# A minibinder against the small subunit of an assimilatory nitrite reductase

The binder covers a surface made of the target's N-terminal strand, a hydrophobic patch around a neighbouring turn, and a C-terminal tail bearing phenylalanine and proline. The target is the small subunit of assimilatory nitrite reductase (NAD(P)H) from an unclassified Candidatus Hydrogenedentes bacterium, and the binder is a helical protein of 79 residues.

Target sequence: MQGKMIKAAKVSDFENRCVRSVRILGRHVAIIKNPDGSFRAMEGGCKHQNADLTTGKVSNGIVTCSWHGWQYDIESGACVQGGSASLRPYACRVEGDDILISLQPVDPDASSSSFVPFE

Starting binder: SRLRRRVRRLARKYGFPPDEDANLTMEYAYRRSLRYFRRGDPRGFYREIEQEEDEALRNLLRELAEVFFEELERRYGNQ

Computed backbone of the complex, before any changes:
Amino acid sequence: MQGKMIKAAKVSDFENRCVRSVRILGRHVAIIKNPDGSFRAMEGGCKHQNADLTTGKVSNGIVTCSWHGWQYDIESGACVQGGSASLRPYACRVEGDDILISLQPVDPDASSSSFVPFE
Amino acid sequence: SRLRRRVRRLARKYGFPPDEDANLTMEYAYRRSLRYFRRGDPRGFYREIEQEEDEALRNLLRELAEVFFEELERRYGNQ
């Protein structure tokens, strides 16, 4: 088991919605209720300039960023117009009414070097 | 360093063991504190912290911000 899972939303918040944007360390993360009632989480910030993708228009499973029109496949996270970087998934699980997600995407591109402030 | 030990102790207090997630959180707090310090608007970071959904994370970020703003003033404050 790797890292901290945090309480990011409540299942009851999705009675009248299927998507919610939350902030984790300044990043937009989209929490999505699937048609079967299960939940998943993925990067919700546009790879261009971190616009909140949940404010974008969705058509045929494609979200279009409201800022500069980059497009992503919601199921896979693939950027299908604009750039090449995909939206990565977050670990997501439900405990009672709590939806828990990881602090980082499940498969980050690379671990950074040790961080040392004020050097 | 003393500062690194202090911030790691704070992370453990709020349930962030010494792992990559704790390092990420400390790095985020440092970078944001530095940015708001340079703007002359440290209260802006505290307002930003309130947007975080998790209570333990908000508490940790507030304490990290206090530590980092204090140190930034000590090292670079020339008022």

All structures here, and the effects of all replacements, are computed rather than measured.

At the start, binder helices 2 and 4 gather around target L25. Binder F16 and D21 lie against target K4 and L103, the binder loop at 52–54 meets the target's strands, and binder helices 1, 2 and 4 surround target F118 in the tail.

## The central patch

My read on the first trial, T25I + E52W, is a predicted loss in affinity. Binder I25 keeps target L25 and adds L103. Binder W52 rests against target I24 and L25, but gives up the glutamate's hydrogen bonds to the backbone of target L25 and G26. The bulky indole may fit this turn poorly, though the two replacements cannot be judged separately.

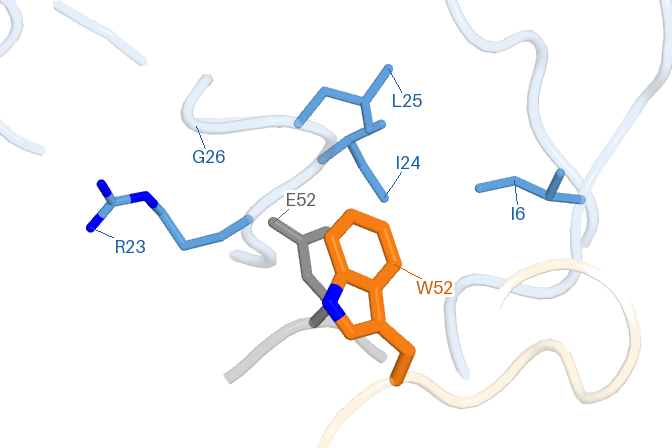
Binder E52W beside target R23, I24, L25 and G26, with the old side chain gray, the new one orange and target residues blue. Each close-up shows one of several predicted models, with close polar atoms joined by dashes; the text counts only contacts that most of the models share.

As long as D21E + Y28M is included, the binder is expected to fall far short of the starting design. Binder D21 originally hydrogen-bonds to target Q104 and the K4 backbone, while binder Y28 covers target L25 and G26. The variant cannot be placed reliably, so I can only suspect that disturbing both sites is too much.

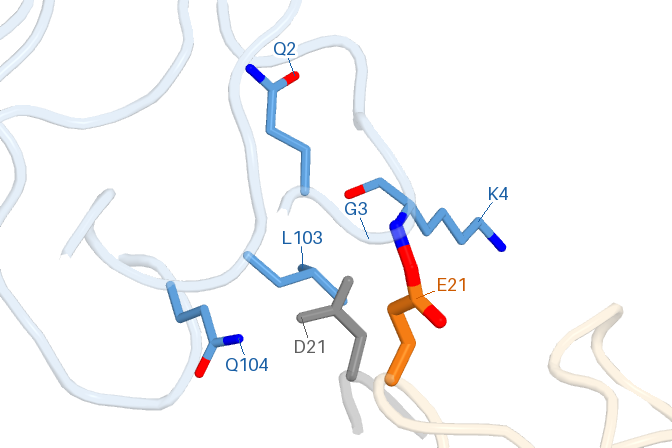
Binder D21E with target G3, K4, L103 and Q104.

## The target's tail and N-terminal strand

Once G15W + E71L + Y76W is in the sequence, predicted affinity is lower. Binder W15 gains a backbone hydrogen bond to target K4, but neither binder L71 nor W76 holds target F118, which the old glutamate lay against and the tyrosine grazed. The binder shifts, and its L3 also leaves that ring. A looser grip on the tail is a plausible cause.

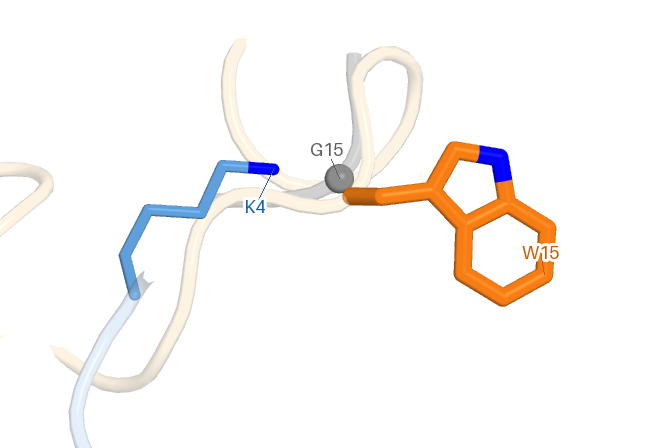
Binder G15W next to target K4.

In terms of binding the target, F16V + D19Y + F68M is predicted to make the binder inferior to the starting design. Binder F16 spanned target K4 and L103, whereas valine only brushes K4. Binder M68 keeps target F118 but loses P117, and binder position 19 makes no lasting contact either way. Both phenylalanines may offer coverage that their replacements lack.

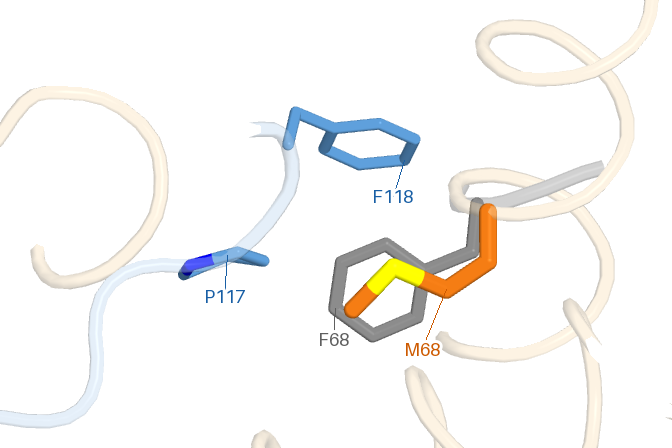
Binder F68M beside target P117 and F118.

Given L3I + L24Y, I would expect essentially unaltered binding. Binder Y24 retains target L25 and Q104 and adds a hydrogen bond to R27, while binder I3 keeps target F118 but lets go of P117. The gain and loss may cancel, or both may be minor. Neither replacement is kept.

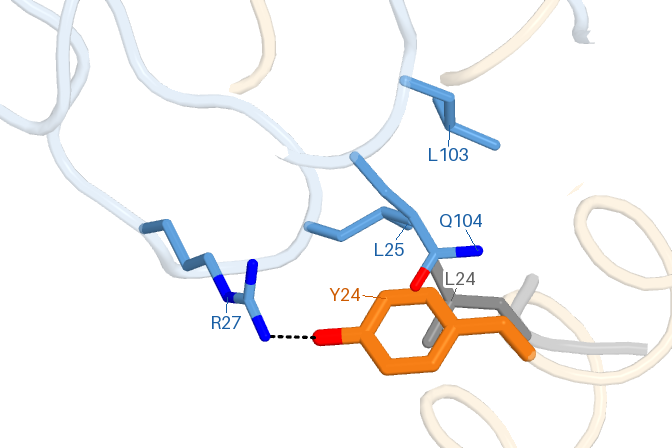
Binder L24Y among target L25, R27, L103 and Q104.

I read R4V + D54M as a loss in predicted affinity. Binder position 4 only skims the tail before and after. Binder M54 still lies against target I6 but lacks the aspartate's hydrogen bond to the target K7 backbone. A short polar side chain probably suits this strand better, and a new salt bridge between binder E48 and target R23 does not appear to compensate.

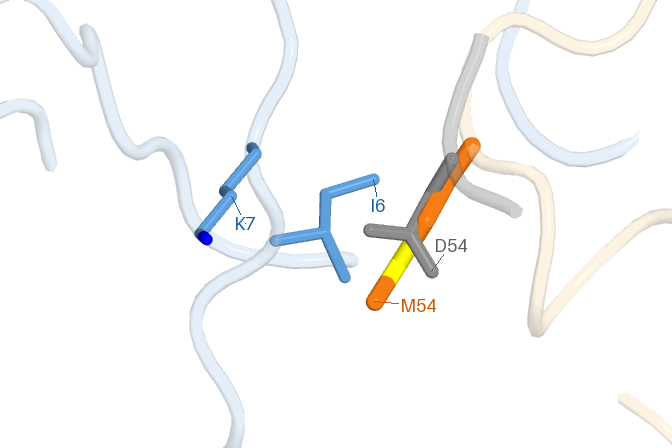
Binder D54M alongside target I6 and K7.

## Helix 2 and the loop before helix 4

With E20D + E52A included, the binder is predicted to track the starting design closely. Binder D20 loses the hydrogen bond to target S111, and binder A52 gives up the contacts along target R23 to G26. Neither glutamate seems essential, perhaps because its hydrogen bonds barely repay the cost of taking a charge out of water.

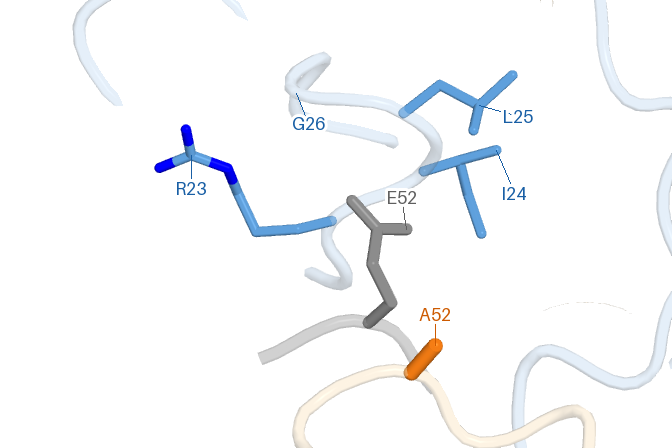
Binder E52A facing target R23, I24, L25 and G26.

Once G15E + E20N is in place, computed affinity is about the same. Binder N20 preserves the hydrogen bond to target S111 with a neutral amide. Binder E15 makes a backbone hydrogen bond to target K4, which glycine hardly reached, but this brings no evident benefit.

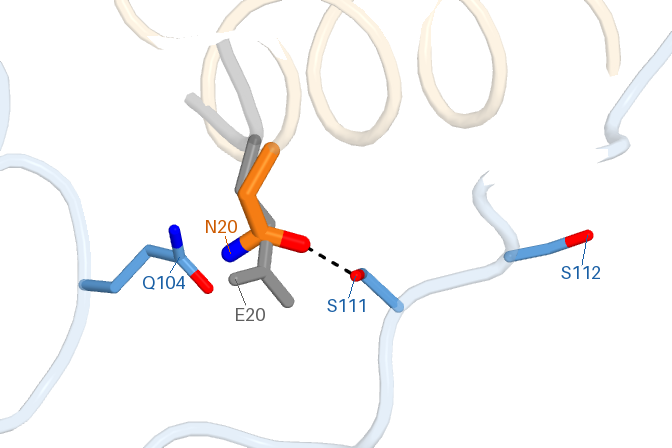
Binder E20N near target Q104, S111 and S112.

For binding, E20L + Q51R is predicted to leave the binder on par with the starting design. Binder L20 trades the bond to target S111 for contact with Q104, while binder D21 loses its hydrogen bond to that glutamine. Binder R51 puts a positive charge near target R23, where there was only a glancing contact. Any repulsion seems mild or offset.

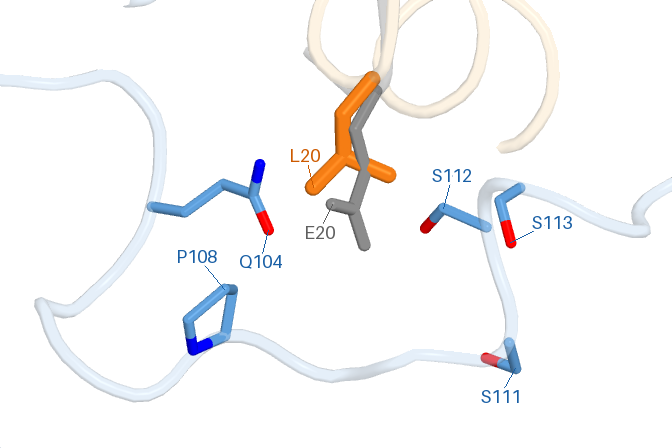
Binder E20L with target Q104, P108 and S111 to S113.

Given F16Y + L24R + E52S, binding is expected to be greatly diminished. No dependable arrangement of the complex emerges, so there are no new contacts to read. My suspicion falls on binder R24, which brings a charge to where leucine covered target L25 and Q104, near target R27. But the added hydroxyl at binder 16 and the shorter side chain at binder 52 could also contribute.

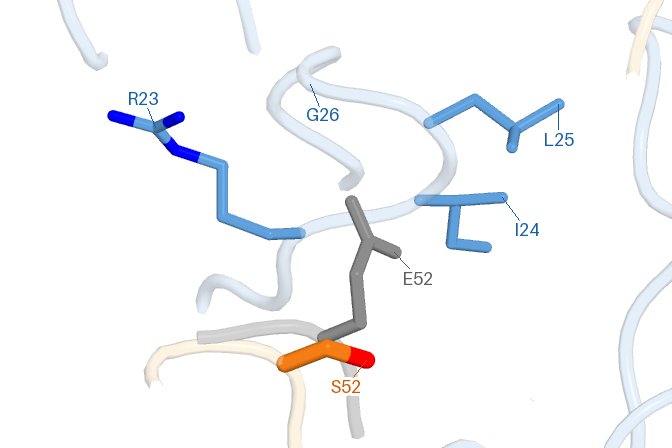
Binder E52S, laid onto the earlier design's pose, beside target R23 to G26.

My read on E52Y + A56D is a predicted gain in affinity, and it replaces the starting binder as the best design so far. Binder Y52 lies against target I24 and hydrogen-bonds to the L25 backbone, retaining part of the glutamate's role without its charge. Tryptophan offered a ring but made no such bond. Binder D56 just reaches target K4, where alanine had no lasting contact, so charge attraction may help too. Either replacement could carry the gain.

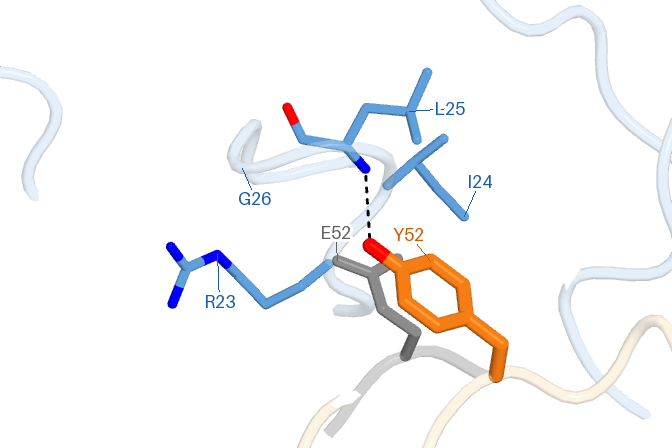
Binder E52Y beside target R23, I24, L25 and G26.

## Around the target's N terminus

As long as R4M + D21E is included, the binder is expected to stay level with the best design so far. Binder position 4 moves from target V116 to P117. Binder E21 exchanges the aspartate's hydrogen bonds for packing against target G3, K4 and L103. Its tolerance here suggests that the earlier large loss involved Y28M, alone or in combination, though the backgrounds differ.

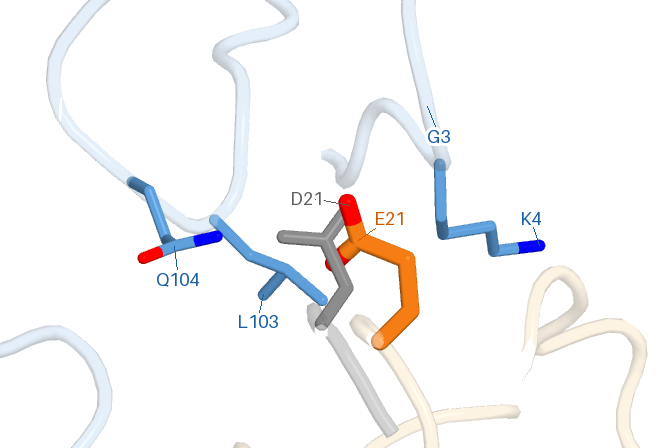
Binder D21E among target G3, K4, L103 and Q104.

Once D21Y + N23D is in the sequence, predicted affinity is effectively unchanged. Binder Y21 spreads over target G3, K4, L103 and Q104, perhaps making up in surface what it loses in hydrogen bonds. Binder position 23 stays at the fringe, near target S113. This pair, like the previous one, is left behind.

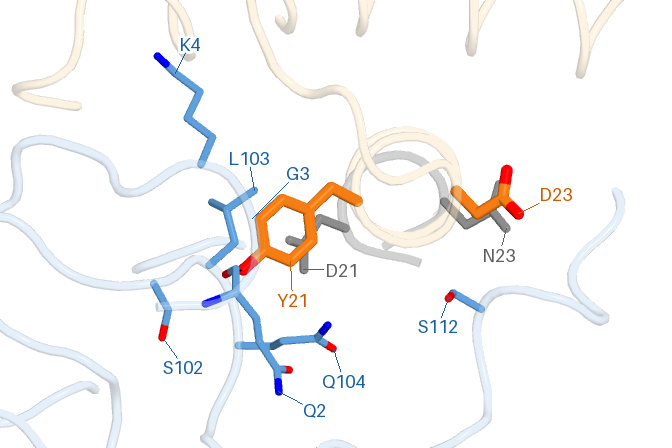
Binder D21Y + N23D with target G3, K4, L103, Q104 and S112.

In terms of predicted binding, P17E + T25I + A29M makes the binder superior to the best design so far, and all three are carried forward. Their own contacts do not explain it: binder E17 grazes target G3, binder I25 only brushes target L25 and L103, and binder M29 has no stable partner on the target.

Elsewhere, binder F16 gains target I6, binder M26 moves from target F115 to P117, and the binder E20 backbone bonds to target Q104. Helix 2 may be settling differently. T25I also appeared in a losing pair, so I cannot call it favorable by itself.

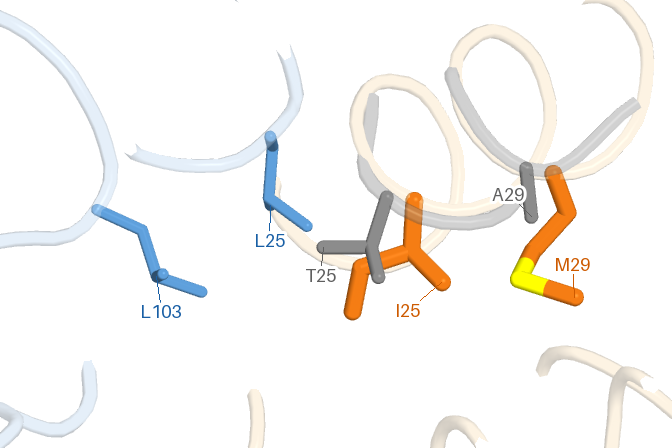
Binder T25I + A29M with target L25 and L103.

Given P18N + E20A, binding is expected to improve, and this becomes the best design so far. Where proline made no lasting contact, binder N18 hydrogen-bonds to the target M1 backbone and rests against G3. Binder A20 keeps the backbone bond to target Q104, which needs no long side chain. The asparagine's amide is the likelier contributor, although no trial isolates it.

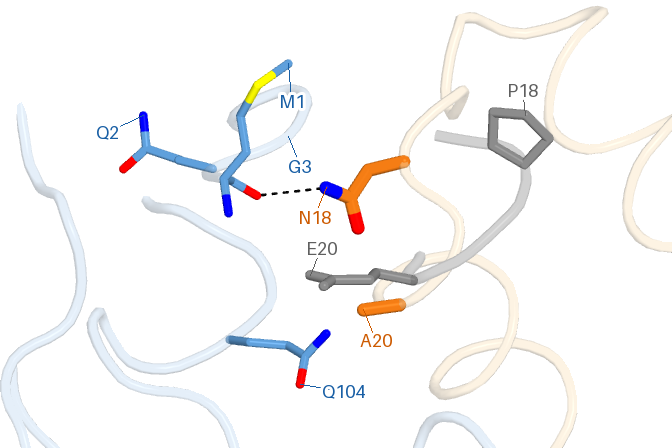
Binder P18N + E20A near target M1, Q2, G3 and Q104, with the old binder laid onto the new pose.

## Helix 2 and the interface rim

I read E27A + E53A as making no real difference to predicted affinity. Binder A27 loses target F115, while binder A53 keeps target K7 but loses A8. Both glutamates appear dispensable, but the alanines are not adopted.

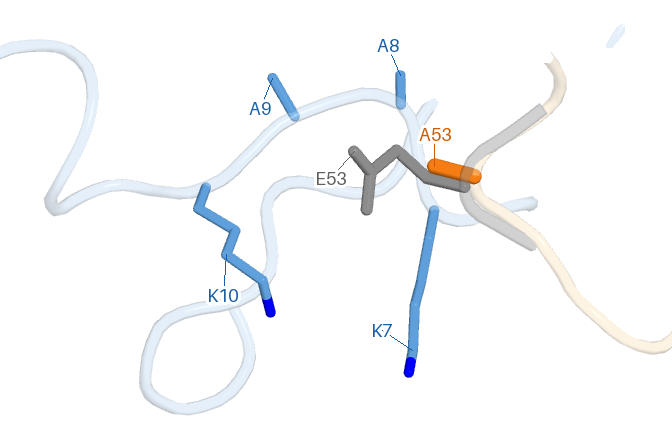
Binder E53A beside target K7, A8, A9 and K10.

With Y30V + Y76M included, the binder is predicted to match the best design so far, which stays as it is. Binder Y30 covered target F115, P117 and F118, and binder Y76 touched the last of these. Neither replacement keeps hold, and binder L3 and R4 lose tail contacts too. The contacts do not explain why this costs so little.

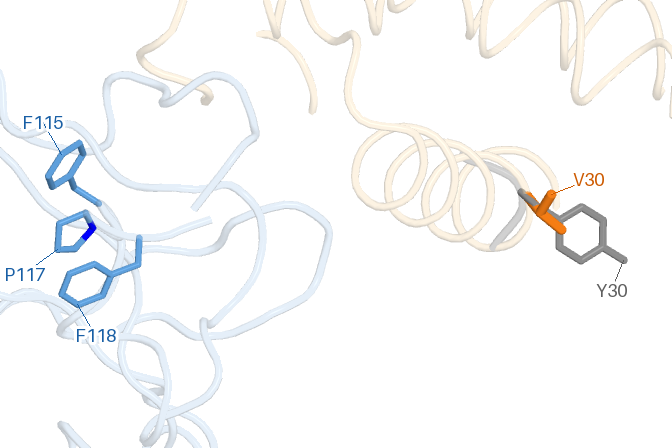
Binder Y30V with target F115, P117 and F118.

Once A20E + D21Y + N23D is in the sequence, predicted affinity is lower. Binder positions 20 and 21 lose their hydrogen bonds to target Q104, binder D23 leaves target S113, and binder N18 releases target M1 and G3. D21Y + N23D was tolerated earlier with glutamate at binder 20, so context seems to matter. The tyrosine may now interfere with the N-terminal contacts that binder N18 provides.

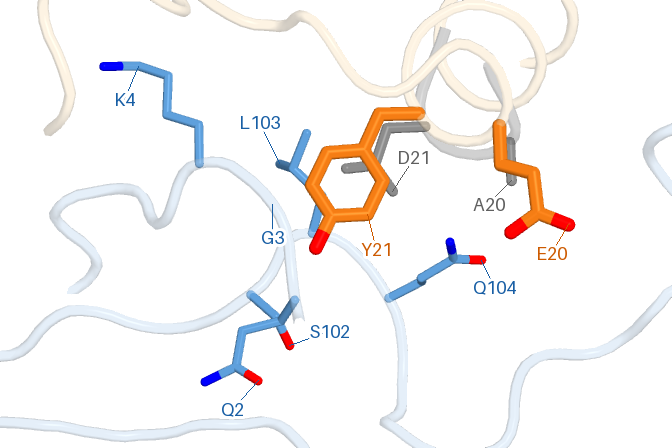
Binder D21Y + A20E among target Q2, G3, K4, L103 and Q104.

## The whole interface

The best design overall comes from the P18N + E20A trial and carries P17E + P18N + E20A + T25I + A29M + E52Y + A56D. It is predicted to bind far better than the start, with a confidently modelled interface.

Final binder: SRLRRRVRRLARKYGFENDADANLIMEYMYRRSLRYFRRGDPRGFYREIEQYEDEDLRNLLRELAEVFFEELERRYGNQ

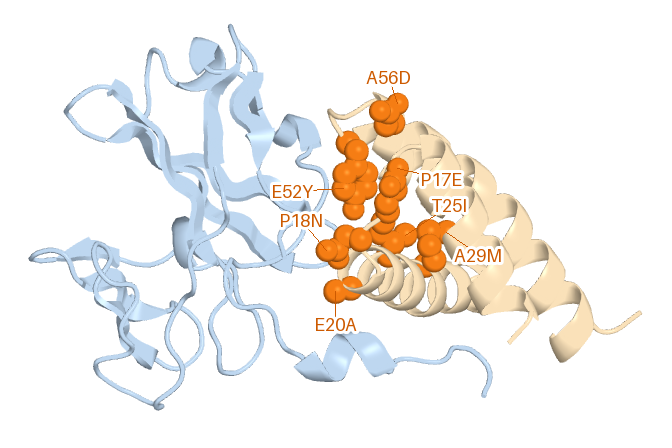
The final complex, with the target pale blue, the binder pale orange and side chains that differ from the start as orange spheres.

The predictions favor a hydrophobic centre: binder L24, I25 and Y28 around target L25, and an aromatic binder F16 across target K4, I6 and L103. Around it, they favor side chains that hydrogen-bond to the target's backbone, with binder N18, Y52 and D54 reaching target M1, L25 and K7 respectively. An acidic binder D56 forms a salt bridge with target K4, and the compact binder A20 and D21 hold target Q104. Since replacements came in groups, their individual roles remain inferences.

At the tail, the favored design holds target F118 against binder F68, E71, L72 and R75. Variants that change binder 68 or 71 fare worse, whereas binder Y30 and Y76, like E27 and E53, can be replaced at little predicted cost. The changes to be wary of in the binder are a small side chain at 16, a charge at 24, loss of the ring at 28, tryptophan at 52, a nonpolar residue at 54, and bulk at 21 once N18 engages the target's N terminus.